Editing a Minibinder Against a Bacterial Nucleotidyltransferase Family Protein

The target was a bacterial nucleotidyltransferase family protein: MNINKPKYMDIFHLTSDIFNKSKAEVVLIGGFAVNHYKVARQTADMDFLITKEDYERIDDLLQKEGYTPYYTHEIFIRLKNIEPSFFDLDFMFIEKKTFEKIQKAGRKIEISGKKFSIPSLDHLIALKLHSIKYNPKNREFRDLPDIINLIRLNKVDYKSRSFRELCLKFGNEDLYSKILQQA

The starting binder was: KKSLEEMLDELDPEQFELFLSAFDESFPDGDEDDMETFLDIFLDMLKQADSDEEAAEMAQRIATLYIATKQL

In silico complex, binder last:
Amino acid sequence: MNINKPKYMDIFHLTSDIFNKSKAEVVLIGGFAVNHYKVARQTADMDFLITKEDYERIDDLLQKEGYTPYYTHEIFIRLKNIEPSFFDLDFMFIEKKTFEKIQKAGRKIEISGKKFSIPSLDHLIALKLHSIKYNPKNREFRDLPDIINLIRLNKVDYKSRSFRELCLKFGNEDLYSKILQQA
Amino acid sequence: KKSLEEMLDELDPEQFELFLSAFDESFPDGDEDDMETFLDIFLDMLKQADSDEEAAEMAQRIATLYIATKQL
């Protein structure tokens, strides 16, 4: 079996090149977004929000660069690279209206000299609150400390009315109470 | 398009119990649309995952993120 050497230095160069060539717009979420907001954590995946239309423009290019679908669904795809040094790619397909809202509220960051869009801090916290709300057994252990650290290290006014409303909308009263205790 | 009942019938007894447990955990106040979304994902993950438990975990992760993005 012949294994082609990767033509990209790292996953950030690979993904940035493909997105730019295809005019595909993405929002990077998960561990890399958390790291930008000053919370250090190791991450083994790149996780993206994308529209289905934009994903269709990059699918073949990703596969030509060694990415193979590992899990597929109408709203989600995970790809794994033949080169073990490249992280798995997760794409969540979301509605264009929602994508534009997240993108407009977000910001651009630089990783390995390449630009990526990330969500706003509020949207990142909302995603983590939802993760805990709907999967507390598997997600609270990791995501609640992330929320607490995001609050502390970015000096979020967690006692404000707007933050409480965020917690109640995307989480619940119990989760907001835990944040008040630990933040 | 299969009905919710037809999709539930595709599960064997152990998978059905796992589905209900995972769904109730993730969507305690879930409606029929939530159940249909979760079941559709779970059935696809069952075909692809290394174990039924992995399929349930993937389905929970995918469904909860999907619902979160619809509420933003």
């Amino acid at each position: 079996m012949n294994i082609n050497k990767p033509k990209y230095m790292d996953i950030f160069h690979l993904t940035s090149d493909i997105f730019n060539k295809s005019k595909a717009e993405v929002v990077l979420i998960g561990g890399f977004a958390v790291n930008h907001y000053k919370v250090a954590r190791q991450t083994a995946d790149m996780d993206f929000l994308i529209t289905k239309e934009d994903y269709e423009r990059i699918d073949d290019l990703l596969q030509k660069e060694g990415y193979t679908p590992y899990y597929t669904h109408e709203i989600f795809i995970r790809l794994k690279n033949i080169e073990p040094s490249f992280f798995d790619l997760d794409f969540m397909f979301i509605e264009k209206k929602t994508f534009e809202k997240i993108q407009k509220a977000g910001r651009k960051i630089e990783i390995s000299g390449k630009k990526f869009s990330i969500p706003s801090l509020d949207h990142l916290i909302a995603l983590k609150l939802h993760s805990i709300k709907y999967n507390p057994k598997n997600r609270e252990f990791r995501d609640l400390p992330d929320i607490i650290n995001l609050i502390r290290l970015n000096k979020v006014d967690y006692k404000s009315r707007s933050f409480r409303e965020l917690c109640l909308k995307f989480g619940n009263e119990d989760l907001y109470s835990k944040i008040l205790q630990q933040a | 398009k299969k009905s919710l009942e037809e999709m539930l019938d595709e599960l064997d007894p152990e998978q059905f119990e796992l589905f209900l447990s995972a769904f109730d955990e993730s969507f305690p106040d879930g409606d029929e649309d939530d159940m249909e979304t979760f079941l559709d994902i779970f059935l696809d993950m069952l075909k692809q995952a290394d174990s039924d438990e992995e399929a349930a975990e993937m389905a929970q992760r995918i469904a909860t993120l999907y619902i979160a993005t619809k509420q933003l």

All structures and effects on binding described here were computed rather than measured.

The first variant, S26N+M58F, was predicted to bind less avidly than the starting design, which remained the incumbent. Binder S26 had hydrogen-bonded to the backbone of target Y134, whereas N26 rested against target N135. F58 met the same target residues as the methionine, Y71, F76 and R78. The lost hydrogen bond may have mattered, but the two edits were not tested separately.

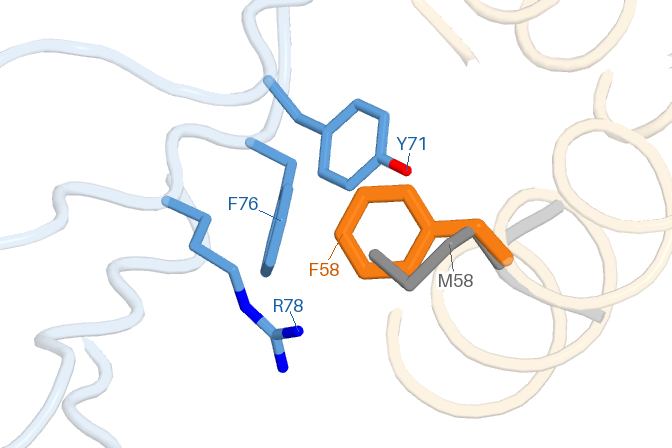
M58F beside target Y71, F76 and R78, with the old side chain gray, the new one orange and target residues blue. Only one of the repeated predictions is pictured each time, with dashes for its possible hydrogen bonds; a bond that most other predictions lack is treated as absent in the text.

Modelling suggested that D40K+E57I greatly hindered recognition of the target. Binder D40 had hydrogen-bonded to target H73, while E57 only grazed target N138. The variant could not be placed reliably, so the loss of a hydrogen-bond acceptor for H73 is only a possible cause.

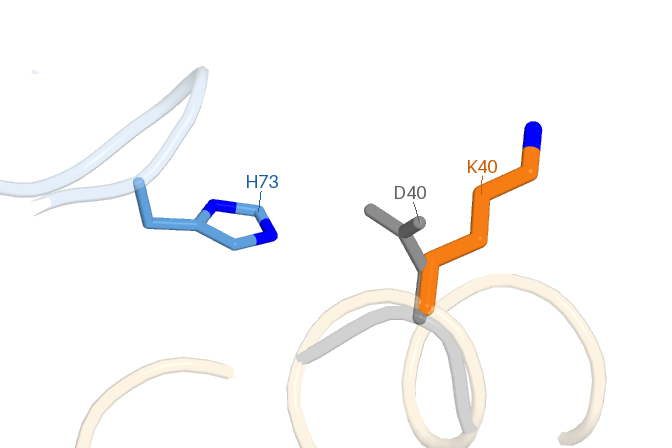
D40K with target H73.

Y66F+Q71E appeared to have little effect on predicted binding and was not kept. Binder F66 lay against target I75 as the tyrosine had, suggesting that this contact needed no hydroxyl. E71 still touched target F170 but lacked the glutamine's hydrogen bonds to target H130 and K169.

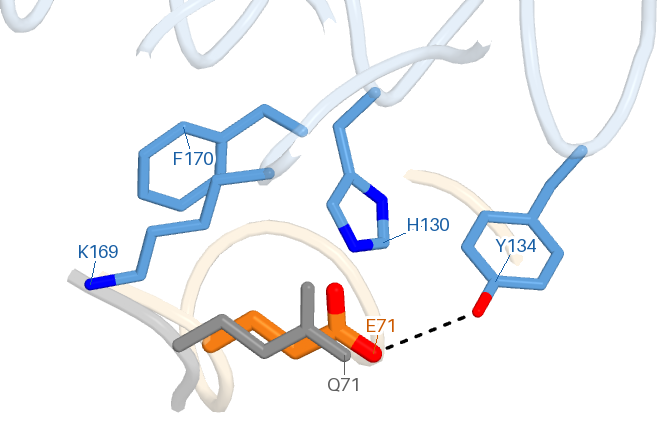
Q71E with target H130, Y134, K169 and F170.

With I41A+M58F, the binder was expected to grip the target far worse. Binder I41 had leaned on target H73, and M58 on target Y71, F76 and R78. No dependable complex emerged. Shortening I41 to alanine may have removed hydrophobic support, although its effect was not isolated.

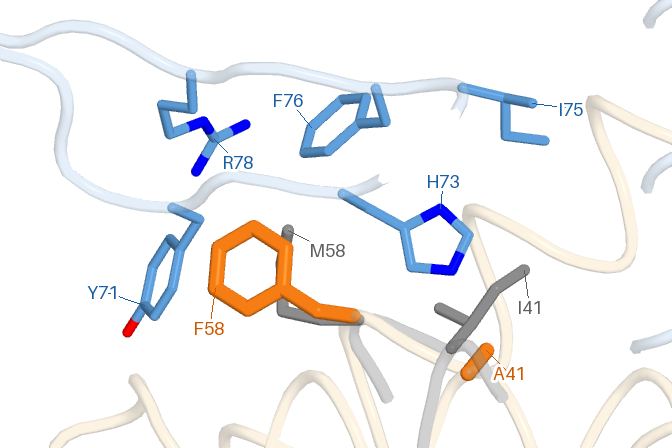
I41A+M58F with target Y71, H73, I75, F76 and R78.

D50E+A68K gave a far worse predicted binder, with no settled position on the target. Binder D50, in a loop, had only brushed target Y70, but A68 in helix 4 had sat against target H130. A long, charged lysine plausibly did not fit where a methyl group had.

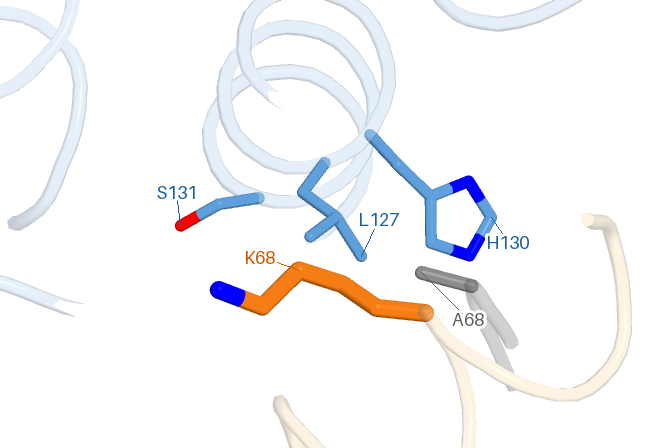
A68K with target L127, H130 and S131.

The binder with S26V+Q60L was predicted to bind about as avidly as the incumbent, which stayed. V26 traded a hydrogen bond to the target Y134 backbone for packing against Y134 and N135. L60 lost the glutamine's bond to target N138 and scarcely reached N135. Neither bond seemed indispensable, though the new packing may have compensated.

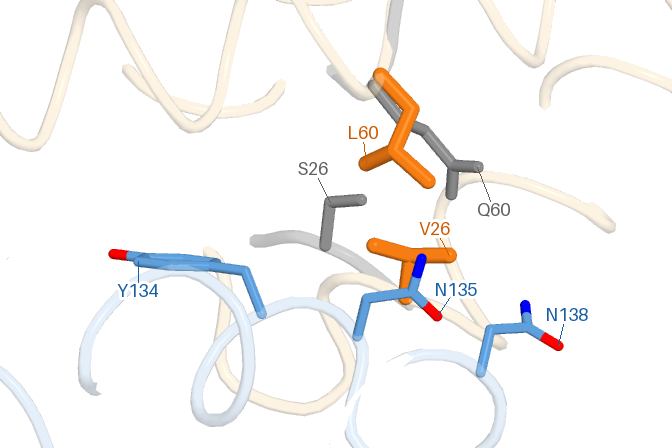
S26V+Q60L with target Y134, N135 and N138.

The model suggested that M45Y+Q71Y severely hindered recognition. Binder M45 had lightly touched target Y71, T72 and H73, while Q71 had engaged target H130, K169 and F170. Either new ring might have crowded its site, but there was no trustworthy structure to show this.

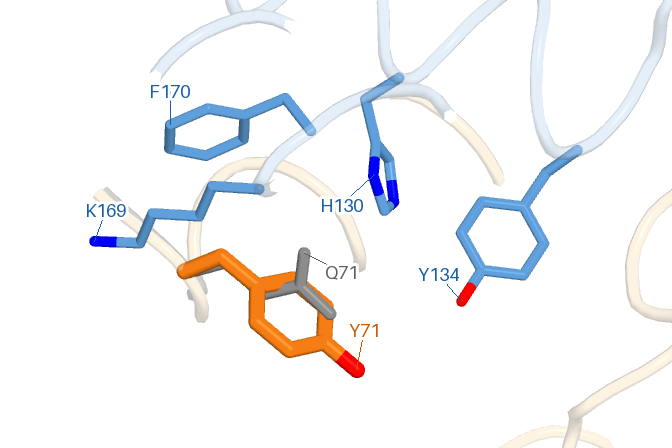
Q71Y with target H130, Y134, K169 and F170.

L65K+T69I appeared to improve computed binding, and this variant became the incumbent. Binder K65 kept the leucine's contact with target M92, presumably through its hydrocarbon stem. I69 retained the threonine's contact with target I94 and also reached target L49. A larger, nonpolar side chain should suit these hydrophobic strand residues, although the gain belonged to the pair of edits.

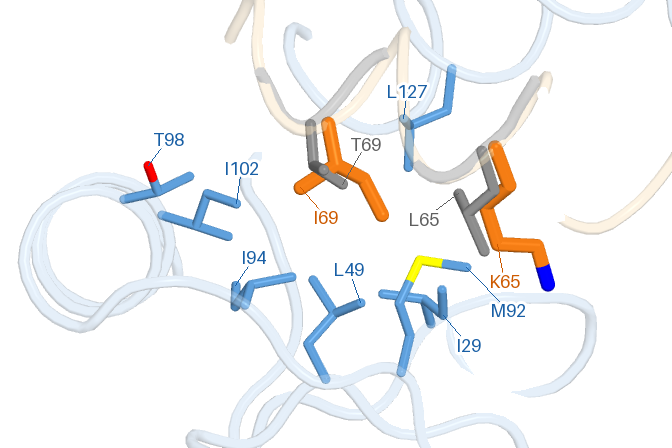
L65K+T69I with target I29, L49, M92 and I94.

With S21K+A49M, the binder was predicted to grip the target better, and both edits were carried forward. Binder position 21 made no steady target contact before or after. In the loop after helix 3, M49 lay against target Y71, which the incumbent's alanine hardly reached. Flexible methionine suits an aromatic surface, and this may have outweighed the loss of hydrogen bonds from binder E54 to target Y71 and from binder Q48 to the side chain of target T72.

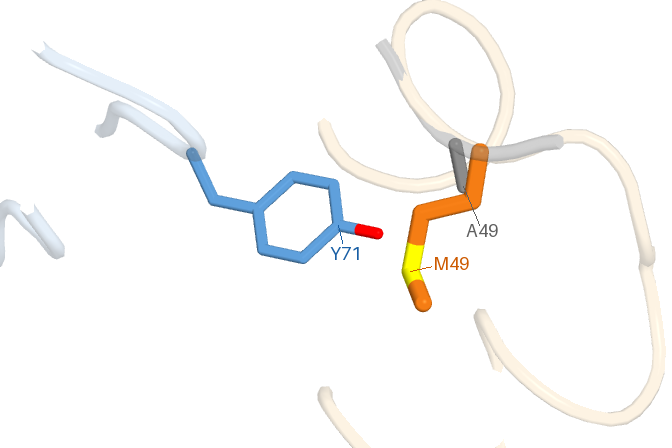
A49M with target Y71.

I67D+L72K gave a much poorer predicted binder that could not be positioned with confidence. Binder I67 had rested on target H130. The terminal L72 had nestled among target I102, H123 and F170, with its backbone bonded to target K101. Placing charges at these packing sites was probably costly.

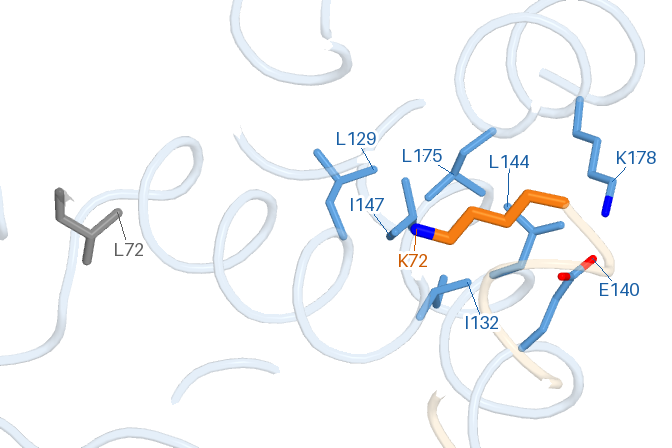
L72K, with the variant laid onto the earlier design's pose, and target residues including L129, I132, E140 and L144.

The binder with S26L+I41Q was expected to bind far less avidly than the incumbent. L26 touched target Y134 without the serine's hydrogen bond, and neighboring binder F27 lost contact with that tyrosine. Q41 kept target H73 but gave up target I75, suggesting that a polar amide was a poor substitute for isoleucine on this patch.

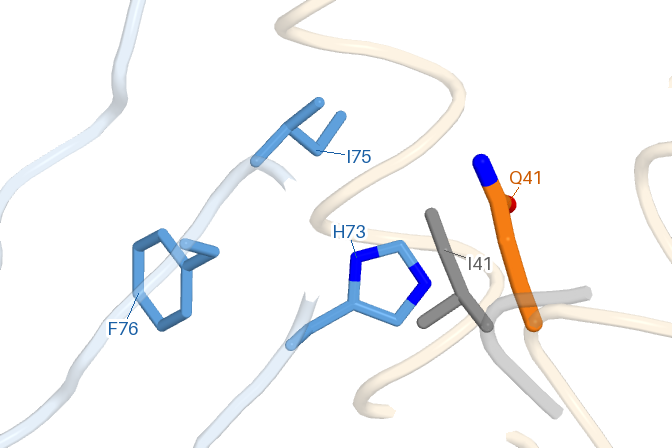
I41Q with target H73, I75 and F76.

Modelling indicated that E25M+M45H strongly hindered recognition. M25 could not form the salt bridge that binder E25 had made with target K137. H45 left the methionine's partner, target F76, and hydrogen-bonded to target Y71. Meanwhile binder M49 and M58 lost Y71, and binder Q48 lost its bond to the target T72 backbone. The new bond seemed to come at its neighbors' expense.

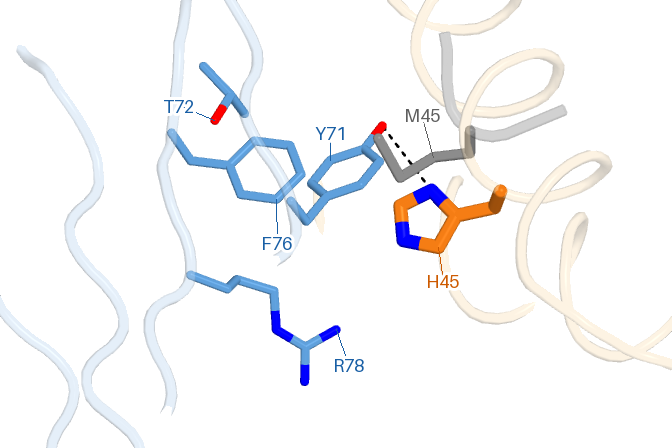
M45H with target Y71, T72, F76 and R78.

Q48R+Y66F appeared to impair predicted binding sharply. Binder R48 still lay against target Y71, but bonded to the backbone of target Y70 instead of T72. F66 preserved contacts with target I75 and M92. Because Y66F had been tolerated in an earlier pairing, the arginine was the likelier cause.

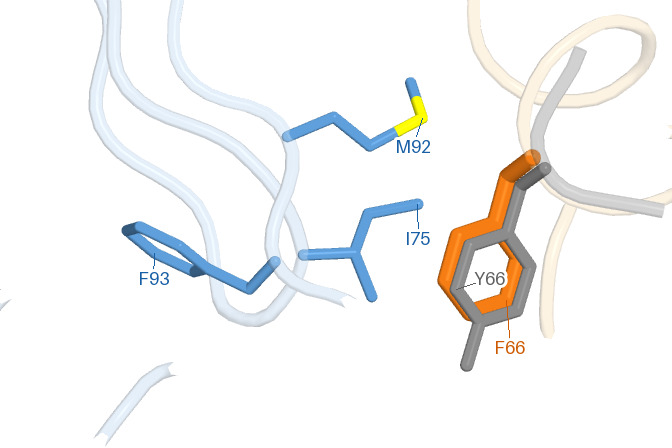
Y66F with target I75, M92 and F93.

With Q48F+M58W, the modelled binder gripped the target far worse. Binder F48 kept target Y71, but its ring could not hydrogen-bond to the target T72 backbone. W58 met target R78 in place of Y71, perhaps because the bulky indole did not fit where methionine had. Either change could have contributed.

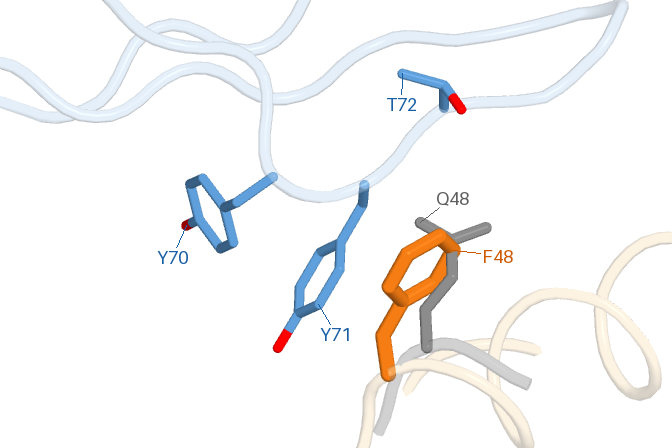
Q48F with target Y70, Y71 and T72.

Q48D+Y66N yielded a far weaker predicted binder. Binder D48 touched target Y71 but, being shorter than glutamine and lacking its amide, was poorly equipped to bond to the target T72 backbone, and that bond vanished. N66 held target I75 but lost M92, so reduced packing may have added to the cost.

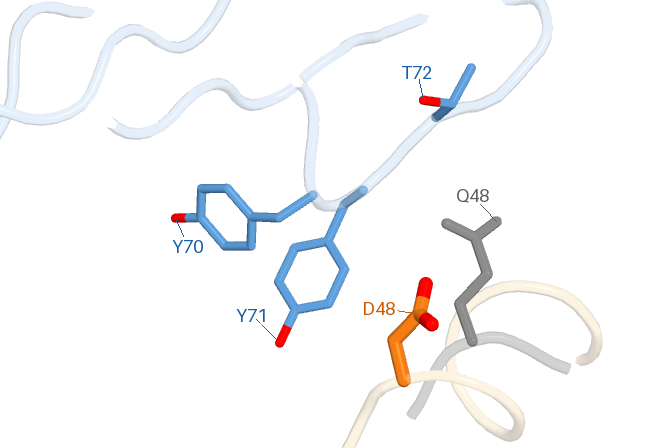
Q48D with target Y70, Y71 and T72.

The binder with S26N+M58F, now made on the current incumbent, was predicted to bind more avidly, and both edits were kept. N26 lost the serine's bond to the target Y134 backbone and only skimmed Y134 and N135. Binder M58 had by now been contacting only target Y71, whereas F58 spanned Y71, F76 and R78. In the starting design methionine had already reached these residues, which may explain why the same pair offered no benefit there.

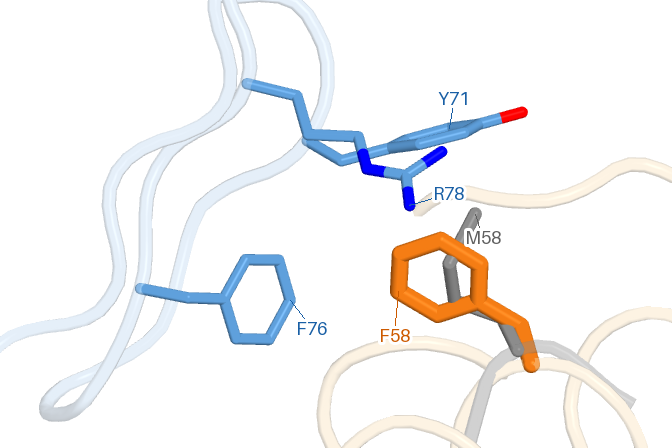
M58F with target Y71, F76 and R78.

The best design carried S21K+S26N+A49M+M58F+L65K+T69I, had a confidently modelled interface and was predicted to bind far better than the start: KKSLEEMLDELDPEQFELFLKAFDENFPDGDEDDMETFLDIFLDMLKQMDSDEEAAEFAQRIATKYIAIKQL

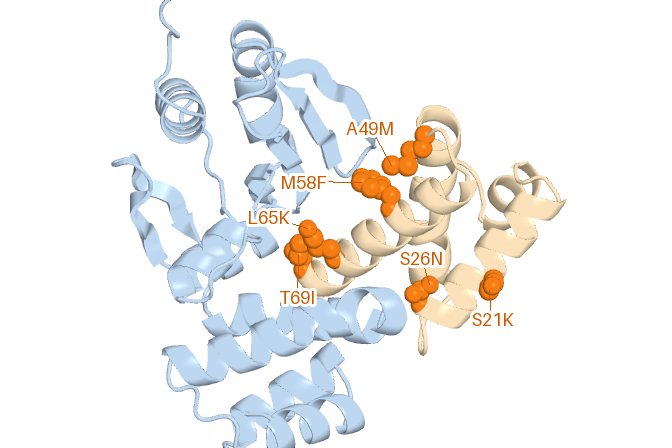
The final complex, with the target pale blue, the binder pale orange and side chains that differ from the start as orange spheres.

For this target, the predictions favor an interface carried by binder helices 3 and 4. The target patch of Y71, H73, I75 and F76 was best met by hydrophobic side chains at binder I41, M45, M49, F58 and I62, with D40 bonding to target H73 and Q48 to the target T72 backbone. Farther along the binder, they favor an aromatic ring at 66, a long hydrocarbon stem at 65, isoleucine at 69 against target L49 and I94, a small residue at 68, and nonpolar residues at 67 and 72.

They argue against replacing binder Q48, making 41 small or polar, putting a ring at 45, reversing the charge at 40, or adding charges at 67, 68 or 72. These preferences are inferred from paired edits, and they depend on context, since S26N+M58F lowered predicted binding in one background and raised it in another.